# Fitting a nanobody around a tyrosine on a PepSY-like protein

A tyrosine in one of the target's loops was the centerpiece of this binding site, with side chains from the starting nanobody's CDR1, CDR2 and framework gathered around it. Next to it lay a patch of aromatic residues and leucine, which CDR3 reached across. The target was a putative beta-lactamase-inhibitor-like PepSY-like domain-containing protein from Flavobacterium, possibly just one domain of it.

Target sequence: MKNLTLLFTLLTINLVIGQVQKQHVVEVPIEVSNAFEQAYPHKNVVWSSDFEGHNNQQLTYIAKFKVENREVAVHYDQAGHFELIEEALSLSGLKAAITKYIAKNYGTFKSTEAVKIIDSQNKTTYEVGITDNTYFFDLQFDDTGYFLQLIDKN

Starting nanobody: EVQLVESGGGLVQPGGSLRLSCAASGSIDNVLLMAWYRQAPGKGRELVAGILSNGKKNYADSVKGRFTISRDNAKNTLYLQMNSLRPEDTAVYYCAFLGRPTPTNPGGQYWGQGTLVTVSS

Computed backbone of the complex, before any changes:
């Protein structure tokens, strides 16, 4: 079973300030690049890789690109199998259950970003980045807006 | 399950010192952040100082060099040493712990009831 710990900050792009990008040249397996091009032809993609899943032992390839000015990240395994898609979501697009939960339980924090995540089994989750300008956390919610877990980003 | 009780607030002259204590009851497994917040009249709560589980300490710019956060693991107590106090430090000070969510505390935050610090001549 895949670990729910996702690299949420991979979609975080500061659109207000010139982006600080730390990119590595990534050697993408042909199976991965073919799967991506078949699904998303002619996109201006930036590739990265990371270890995810159980004990961070699964090498994952991540394709970042834009769709209608929204940041999107698609994750593949080493064999080119689709694992999930993360789509940037405006804070105003969050379900009321999510915003109410954050206001009730994390009132000293502000929300800074949100993503919608759809996995390979078509299950939707949401992640919201919160901060008090010193400490950073990600909150995960299921498709109904029910809280799943808190992720430490410090 | 975890209860936080602050003490050590009071009235002090400018330039004076106070030491706040926050005694935690119960197990604090999976605590991610231990912090002091304050709330002045008409304002929201703001972070004063925090300690992450790895021991890293952070301070608000307004208190750097004057305040020291510390923890006594044997006594399960969080402290805030406040030196060179100024009238603008007048506020209710709250101890807060952030841990992993539980069924009885789904937000994972634990708050004390606050202790008033008044800095006035």
């Amino acid at each position: 079973m895949k670990n729910l710990t996702l690299l949420f900050t991979l979609l975080t792009i500061n659109l207000v300030i010139g982006q600080v990008q730390k990119q590595h040249v990534v050697e993408v397996p042909i199976e991965v690049s073919n799967a991506f091009e078949q699904a998303y032809p002619h996109k201006n993609v930036v590739w990265s890789s990371d270890f995810e899943g159980h004990n961070n032992q699964q090498l994952t390839y991540i394709a970042k690109f834009k769709v209608e000015n929204r940041e999107v990240a698609v994750h593949y395994d080493q064999a080119g199998h689709f694992e999930l898609i993360e789509e940037a979501l405006s804070l105003s697009g969050l379900k009321a259950a999510i915003t109410k939960y954050i206001a009730k339980n994390y009132g000293t924090f502000k929300s800074t970003e949100a993503v919608k995540i759809i996995d390979s089994q078509n299950k939707t989750t949401y992640e919201v980045g919160i901060t008090d300008n010193t400490y950073f956390f990600d909150l995960q919610f299921d498709d109904t807006g029910y809280f799943l877990q808190l992720i430490d980003k410090n | 399950e975890v209860q936080l009780v602050e003490s050590g607030g009071g009235l002090v002259q400018p330039g004076g010192s106070l030491r706040l204590s926050c005694a935690a009851s119960g197990s604090i497994d999976n605590v991610l952040l231990m912090a002091w917040y304050r709330q002045a009249p008409g304002k929201g709560r703001e972070l004063v100082a925090g300690i992450l589980s790895n021991g890293k300490k952070n301070y608000a710019d307004s208190v750097k060099g004057r305040f020291t956060i510390s923890r006594d693991n044997a006594k399960n107590t969080l402290y805030l040493q406040m030196n060179s106090l100024r009238p603008e430090d007048t506020a209710v000070y709250y101890c807060a712990f952030l841990g992993r969510p539980t069924p009885t505390n789904p937000g994972g935050q634990y708050w004390g009831q606050g202790t008033l610090v008044t800095v006035s001549s």

All structures and binding effects here were computed rather than measured, and they could be mistaken. Residues are numbered sequentially along each chain, without an antibody numbering scheme, which makes the target's central tyrosine Tyr135. Each mutant was built on the running best and compared with it.

## T102D

The binder's Thr102, in CDR3, had no lasting contact with the target. Changing it to aspartate brought a gain in predicted affinity, and T102D became the running best. Asp102 found no partner either, so the contacts did not explain the gain.

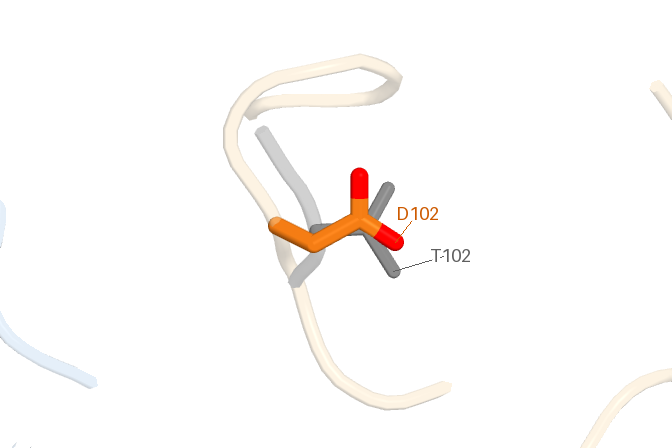
The T102D site, with no target residue close enough to draw; close-ups show the old side chain in gray, the new one in orange and target residues in blue. Dashes in these pictures mark polar contacts in a single prediction; the text goes by what most predictions agree on, which may be fewer bonds.

## G107R

Further along CDR3, Gly107 hydrogen-bonded through its backbone to the target's Tyr106. The arginine mutant's modelled grip was about the same as before, and the edit was not kept.

Arg107 only grazed the target's Tyr101, Tyr106 and Phe147. The binder's Leu32 and Leu33 gained contacts, while CDR3 lost backbone hydrogen bonds and its contacts with the target's Leu150. These shifts may have cancelled out.

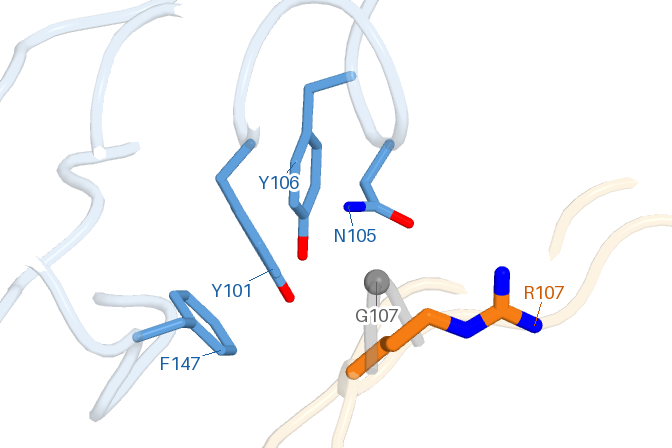
G107R beside the target's Tyr101, Asn105, Tyr106 and Phe147.

## V31I

Val31, in CDR1, did not steadily engage the target. Predicted affinity after V31I was essentially unchanged, so valine stayed. Isoleucine made no lasting contact either, and its extra carbon presumably had nothing to bury itself against.

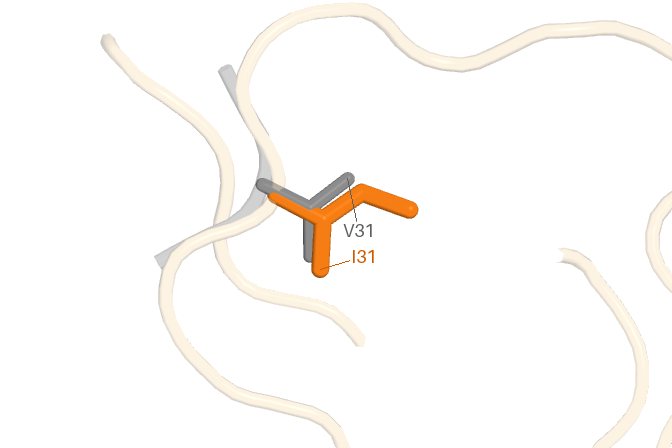
The V31I site, with no target residue near enough to show.

## N58L

Asn58, in CDR2, lay against the target's Thr134 and Tyr135 and hydrogen-bonded to the tyrosine. Leucine here brought a large loss in predicted affinity and was dropped.

The mutant could not be placed reliably on the target. Leucine is close to asparagine in size, but its side chain cannot hydrogen-bond, so the missing polar link was a plausible cause.

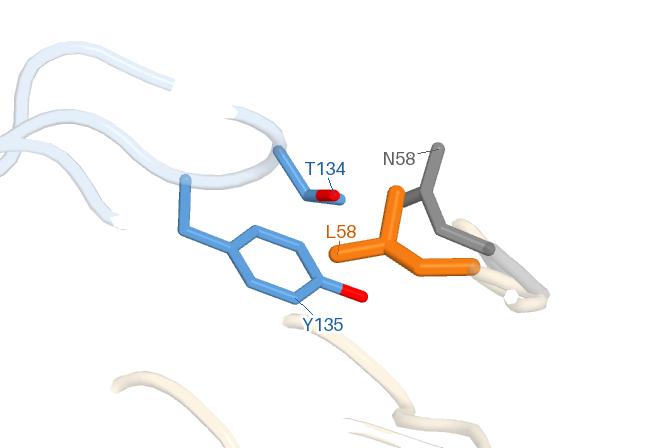
N58L laid onto the earlier design's pose, with the target's Thr134 and Tyr135.

## L52F

Also in CDR2, Leu52 rested against the target's Tyr135 and Asn154. The L52F mutant's predicted grip was far looser, and leucine was retained.

Again the modelled binding position was uncertain. Phenylalanine is hydrophobic too, but its rigid ring may have been too bulky for the space beside Tyr135.

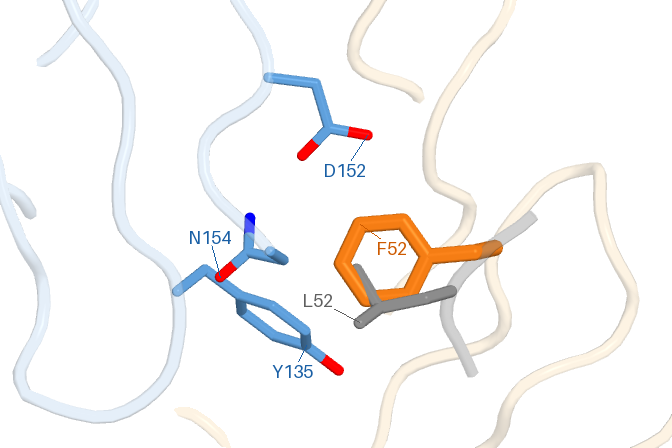
L52F with the target's Tyr135, Asp152 and Asn154.

## L32M

Leu32, in CDR1, just brushed the target's Phe137, Leu150 and Asp152. With methionine there, computed affinity held roughly level, and the running best stood.

Met32 settled more fully against Phe137 and Leu150. Closer contact alone earned nothing, perhaps because ordering a flexible side chain carries its own cost.

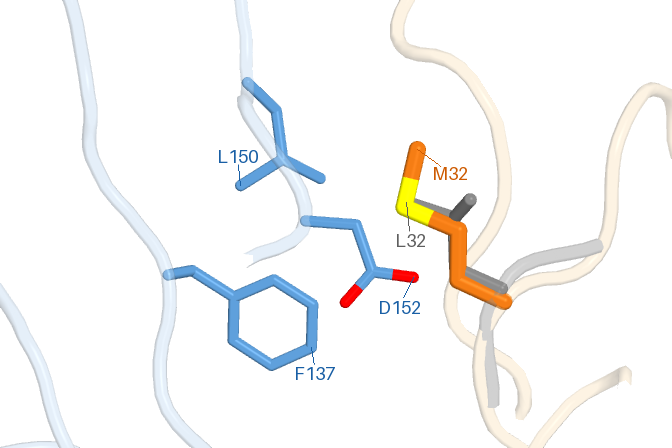
L32M facing the target's Phe137, Leu150 and Asp152.

## L32T

The same lightly engaged Leu32 was next changed to the smaller, polar threonine. The prediction was near parity, and the edit was set aside.

Thr32 met the target's Phe137 and Asp152. In CDR3, Leu98 and Gln109 picked up the target's Tyr106, and Gln109 formed a backbone hydrogen bond with its Asn105. Meanwhile, the binder's Pro101 and Gly107 lost contacts. Position 32 seemed to accept quite different chemistries at modest size.

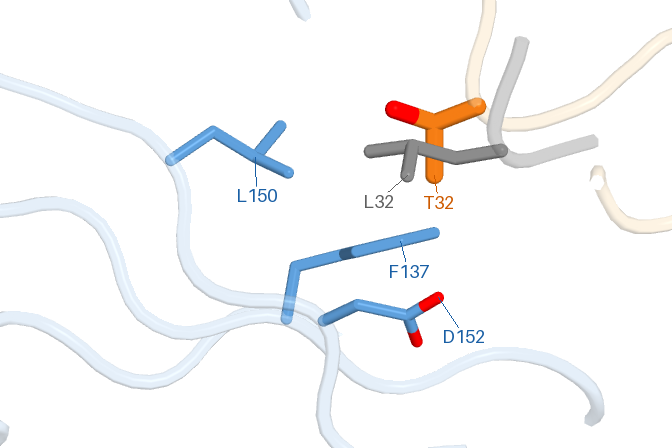
L32T with the target's Phe137, Leu150 and Asp152.

## N58Q

This edit lengthened the binder's Asn58 by one carbon, preserving the amide group at the position that hydrogen-bonded to the target's Tyr135. The mutant's expected grip was much weaker, and it was discarded.

No trustworthy pose emerged. Together with N58L, this suggested that the position needed a polar group at just the right reach.

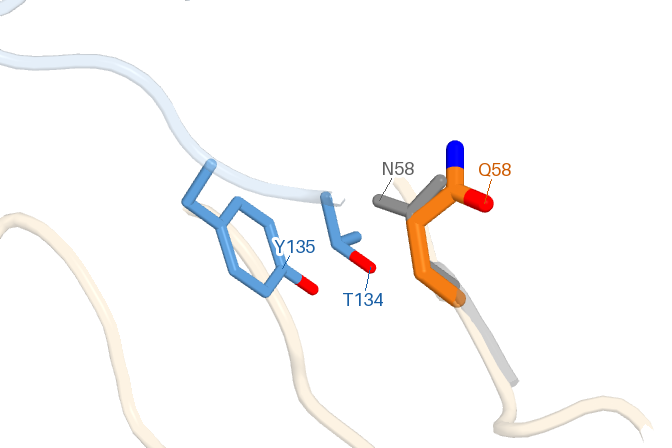
N58Q next to the target's Thr134 and Tyr135.

## L98M

Leu98, near the base of CDR3, sat against the target's Phe137 and Leu150. Predicted affinity after L98M was reduced, so leucine remained.

Met98 kept Phe137, left Leu150 and reached the target's Tyr106 and Phe109. Its unbranched chain may have filled this hydrophobic patch less snugly than leucine did.

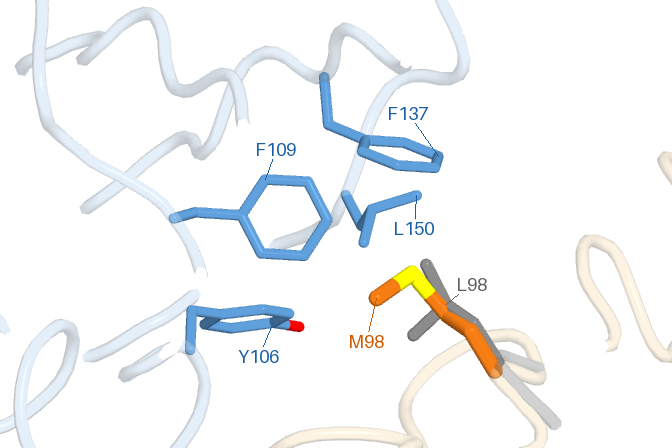
L98M among the target's Tyr106, Phe109, Phe137 and Leu150.

## L98Y

Tyrosine was then tried in place of Leu98, the binder's contact with the target's Phe137 and Leu150. It produced a loss in predicted affinity and was not carried forward.

Tyr98 traded both partners for the target's Tyr106 and Phe109. The binder's Leu32 and Leu33 gained contacts, but its Pro101 lost the target's Leu150, and its Pro106 lost a backbone hydrogen bond to the target's Tyr101. As with methionine, the likely problem was shape, with the ring perhaps nudging CDR3 aside.

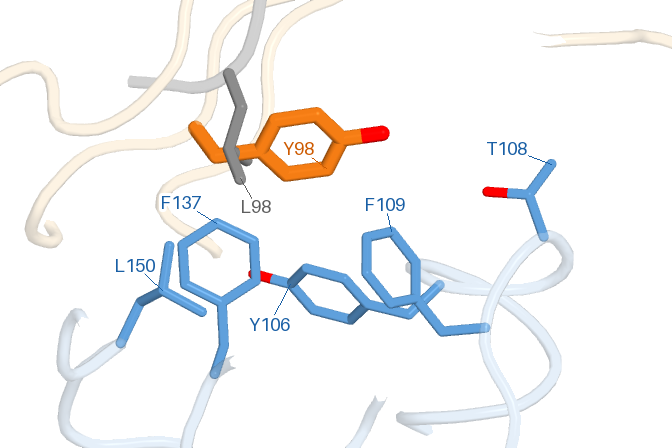
L98Y with the target's Tyr106, Thr108, Phe109, Phe137 and Leu150.

## L33T

Leu33 was CDR1's contact with the target's Tyr135. The threonine mutant's modelled grip was far looser, and the edit was dropped.

Its position on the target was left in doubt. Threonine is shorter and more polar than leucine, and it probably could not cover the tyrosine ring as well.

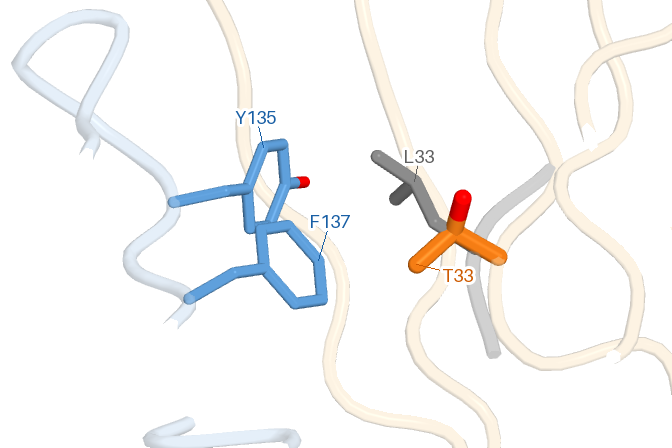
L33T laid onto the earlier design's pose, beside the target's Tyr135 and Phe137.

## N58V

Valine replaced the binder's Asn58, which touched the target's Thr134 and hydrogen-bonded to its Tyr135. Predicted affinity fell sharply, and asparagine stayed.

This mutant also lacked a dependable pose. Valine offers neither the amide nor the reach of asparagine, which fit the idea that both were needed.

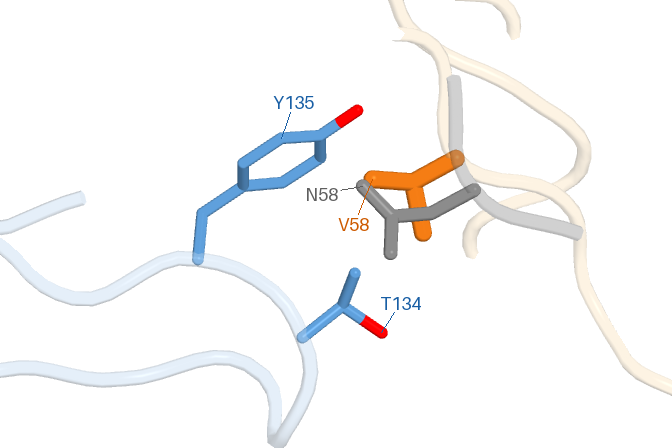
N58V alongside the target's Thr134 and Tyr135.

## L33R

The binder's Leu33, which lay against the target's Tyr135, was changed to arginine. The result was a large loss in predicted affinity, and the running best was unchanged.

Arg33 still touched Tyr135 and even formed a salt bridge with the target's Asp132, so the contacts alone looked favorable. Stripping water from a charged group may have cost more than the bridge repaid. Both edits at this position pointed toward a preference for a nonpolar side chain.

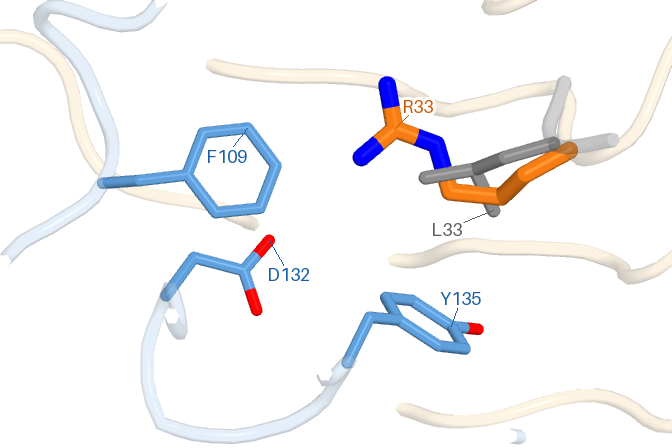
L33R with the target's Phe109, Asp132 and Tyr135.

## P106Q

The binder's Pro106, in CDR3, leaned on the target's Tyr101 and hydrogen-bonded to it through the backbone. The glutamine mutant's predicted grip was tighter, and T102D+P106Q became the running best.

Gln106 kept the hydrogen bond but gave up the close packing. Elsewhere, the framework's Tyr37 gained a hydrogen bond to the target's Thr108, and the binder's Leu98 exchanged the target's Leu150 for its Tyr106 and Phe109. The binder's Gly107 lost its bond to that Tyr106. Removing proline's backbone constraint may have let the loop settle more comfortably.

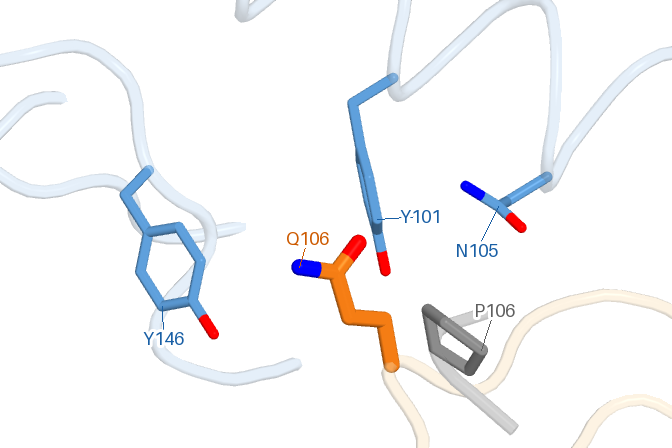
P106Q near the target's Tyr101, Asn105 and Tyr146.

## K57I

Lys57, in CDR2, had no steady partner on the target. Computed affinity after K57I was about the same, and lysine was kept. Isoleucine also stayed clear of the target, which probably explained why such a big chemical change next door to Asn58 mattered so little.

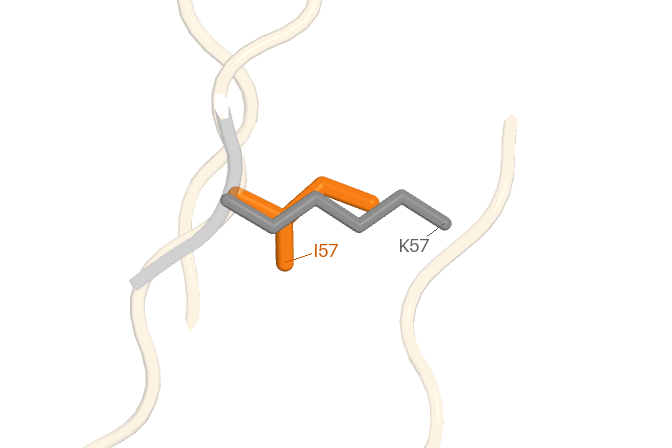
The K57I site, with no target residue within drawing range.

## L32F

The binder's Leu32 still only skimmed the target's Phe137, Leu150 and Asp152. Phenylalanine there brought a loss in predicted affinity and was not adopted.

Phe32 pressed against those same residues, and the binder's Leu98 regained Leu150, but its Tyr37 lost the hydrogen bond to the target's Thr108. Since methionine and threonine had been tolerated on the earlier running best, the ring's bulk may have shifted how the nanobody sat.

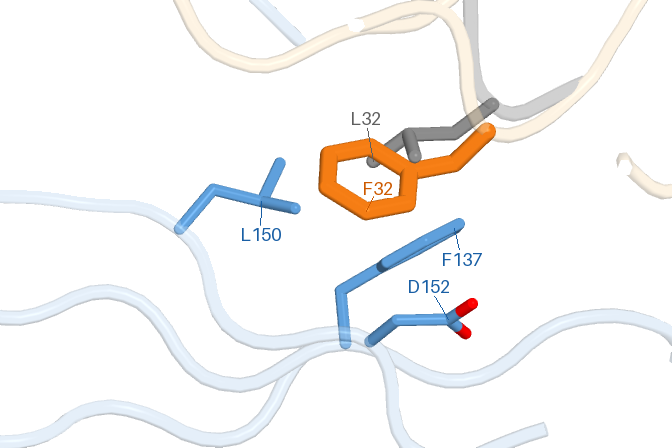
L32F facing the target's Phe137, Leu150 and Asp152.

## G108A

Gly108, in CDR3, made glancing contact with the target's Asn105 and Tyr106. The alanine mutant's expected grip was far looser, so glycine stayed.

Ala108 rested against Tyr106, but the binder's Gln109 lost both that tyrosine and a hydrogen bond to the backbone of the target's Thr108. The binder's Leu98 also lost the target's Phe109. Even a methyl group may have been enough to wedge the loop away or block a backbone shape that suits glycine.

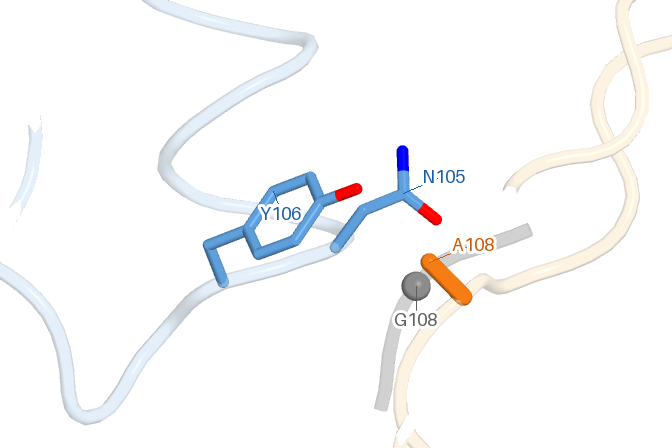
G108A beside the target's Asn105 and Tyr106.

## N105D

The binder's own Asn105, in CDR3, made no lasting target contact. Predicted affinity after N105D improved, and the edit joined the running best.

Asp105 had no steady partner either. The binder's Leu32, Leu98 and Arg100 gained contacts with the target's Asp152, Leu150 and Phe147, respectively. Its Pro101 lost Phe147, and its Tyr37 lost a hydrogen bond to the target's Asp132. Any benefit was probably indirect, perhaps through the shape of the loop.

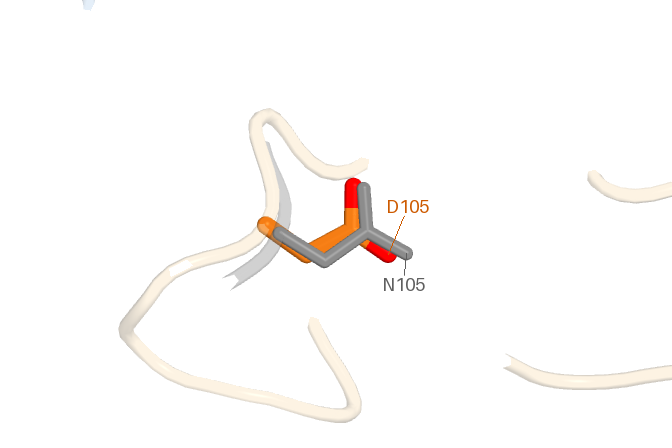
The N105D site, with no target residue close enough to appear.

## The final design

The overall best was T102D+N105D+P106Q. Its predicted binding was far stronger than that of the starting nanobody, and its interface was modelled with confidence.

Final nanobody: EVQLVESGGGLVQPGGSLRLSCAASGSIDNVLLMAWYRQAPGKGRELVAGILSNGKKNYADSVKGRFTISRDNAKNTLYLQMNSLRPEDTAVYYCAFLGRPDPTDQGGQYWGQGTLVTVSS

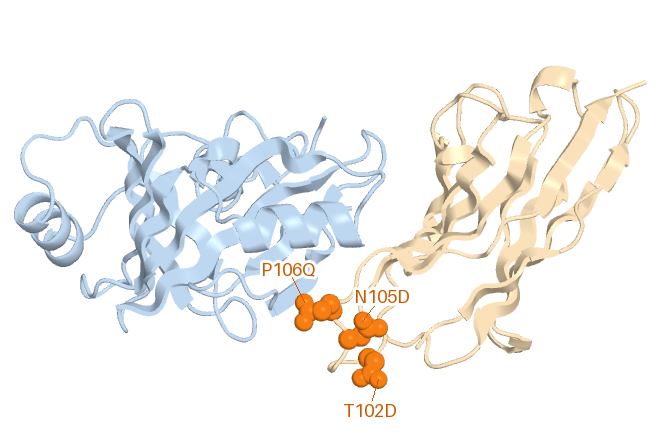
The final complex, with the target in pale blue, the binder in pale orange and the side chains changed by T102D+N105D+P106Q as orange spheres.

## What this target wants from a binder

The predictions favored leaving the cradle around the target's Tyr135 intact. The binder supplied nonpolar surface from Leu33, Leu47 and Leu52, a backbone hydrogen bond from Gly50 and a short amide from Asn58. Every edit tried at 33, 52 or 58 was heavily penalized, even one that added a salt bridge.

For the target's hydrophobic patch of Tyr106, Phe109, Phe137 and Leu150, the models preferred leucine at binder position 98 over methionine or tyrosine. Position 32, at the patch's edge, accepted leucine, methionine or threonine, but fared worse with phenylalanine.

Further along CDR3, the predictions favored glycine at 108, beside a Gln109 that hydrogen-bonded along the target's stretch from Asn105 to Thr108. They also favored glutamine at 106, which in the final model hydrogen-bonded to the target's Tyr101 and Tyr146. Aspartates at binder positions 102 and 105 helped without steady contacts of their own. The moves to avoid were disturbing the fit around Tyr135 and adding bulk at binder position 108, while the predicted gains all came from polar edits in the middle of CDR3.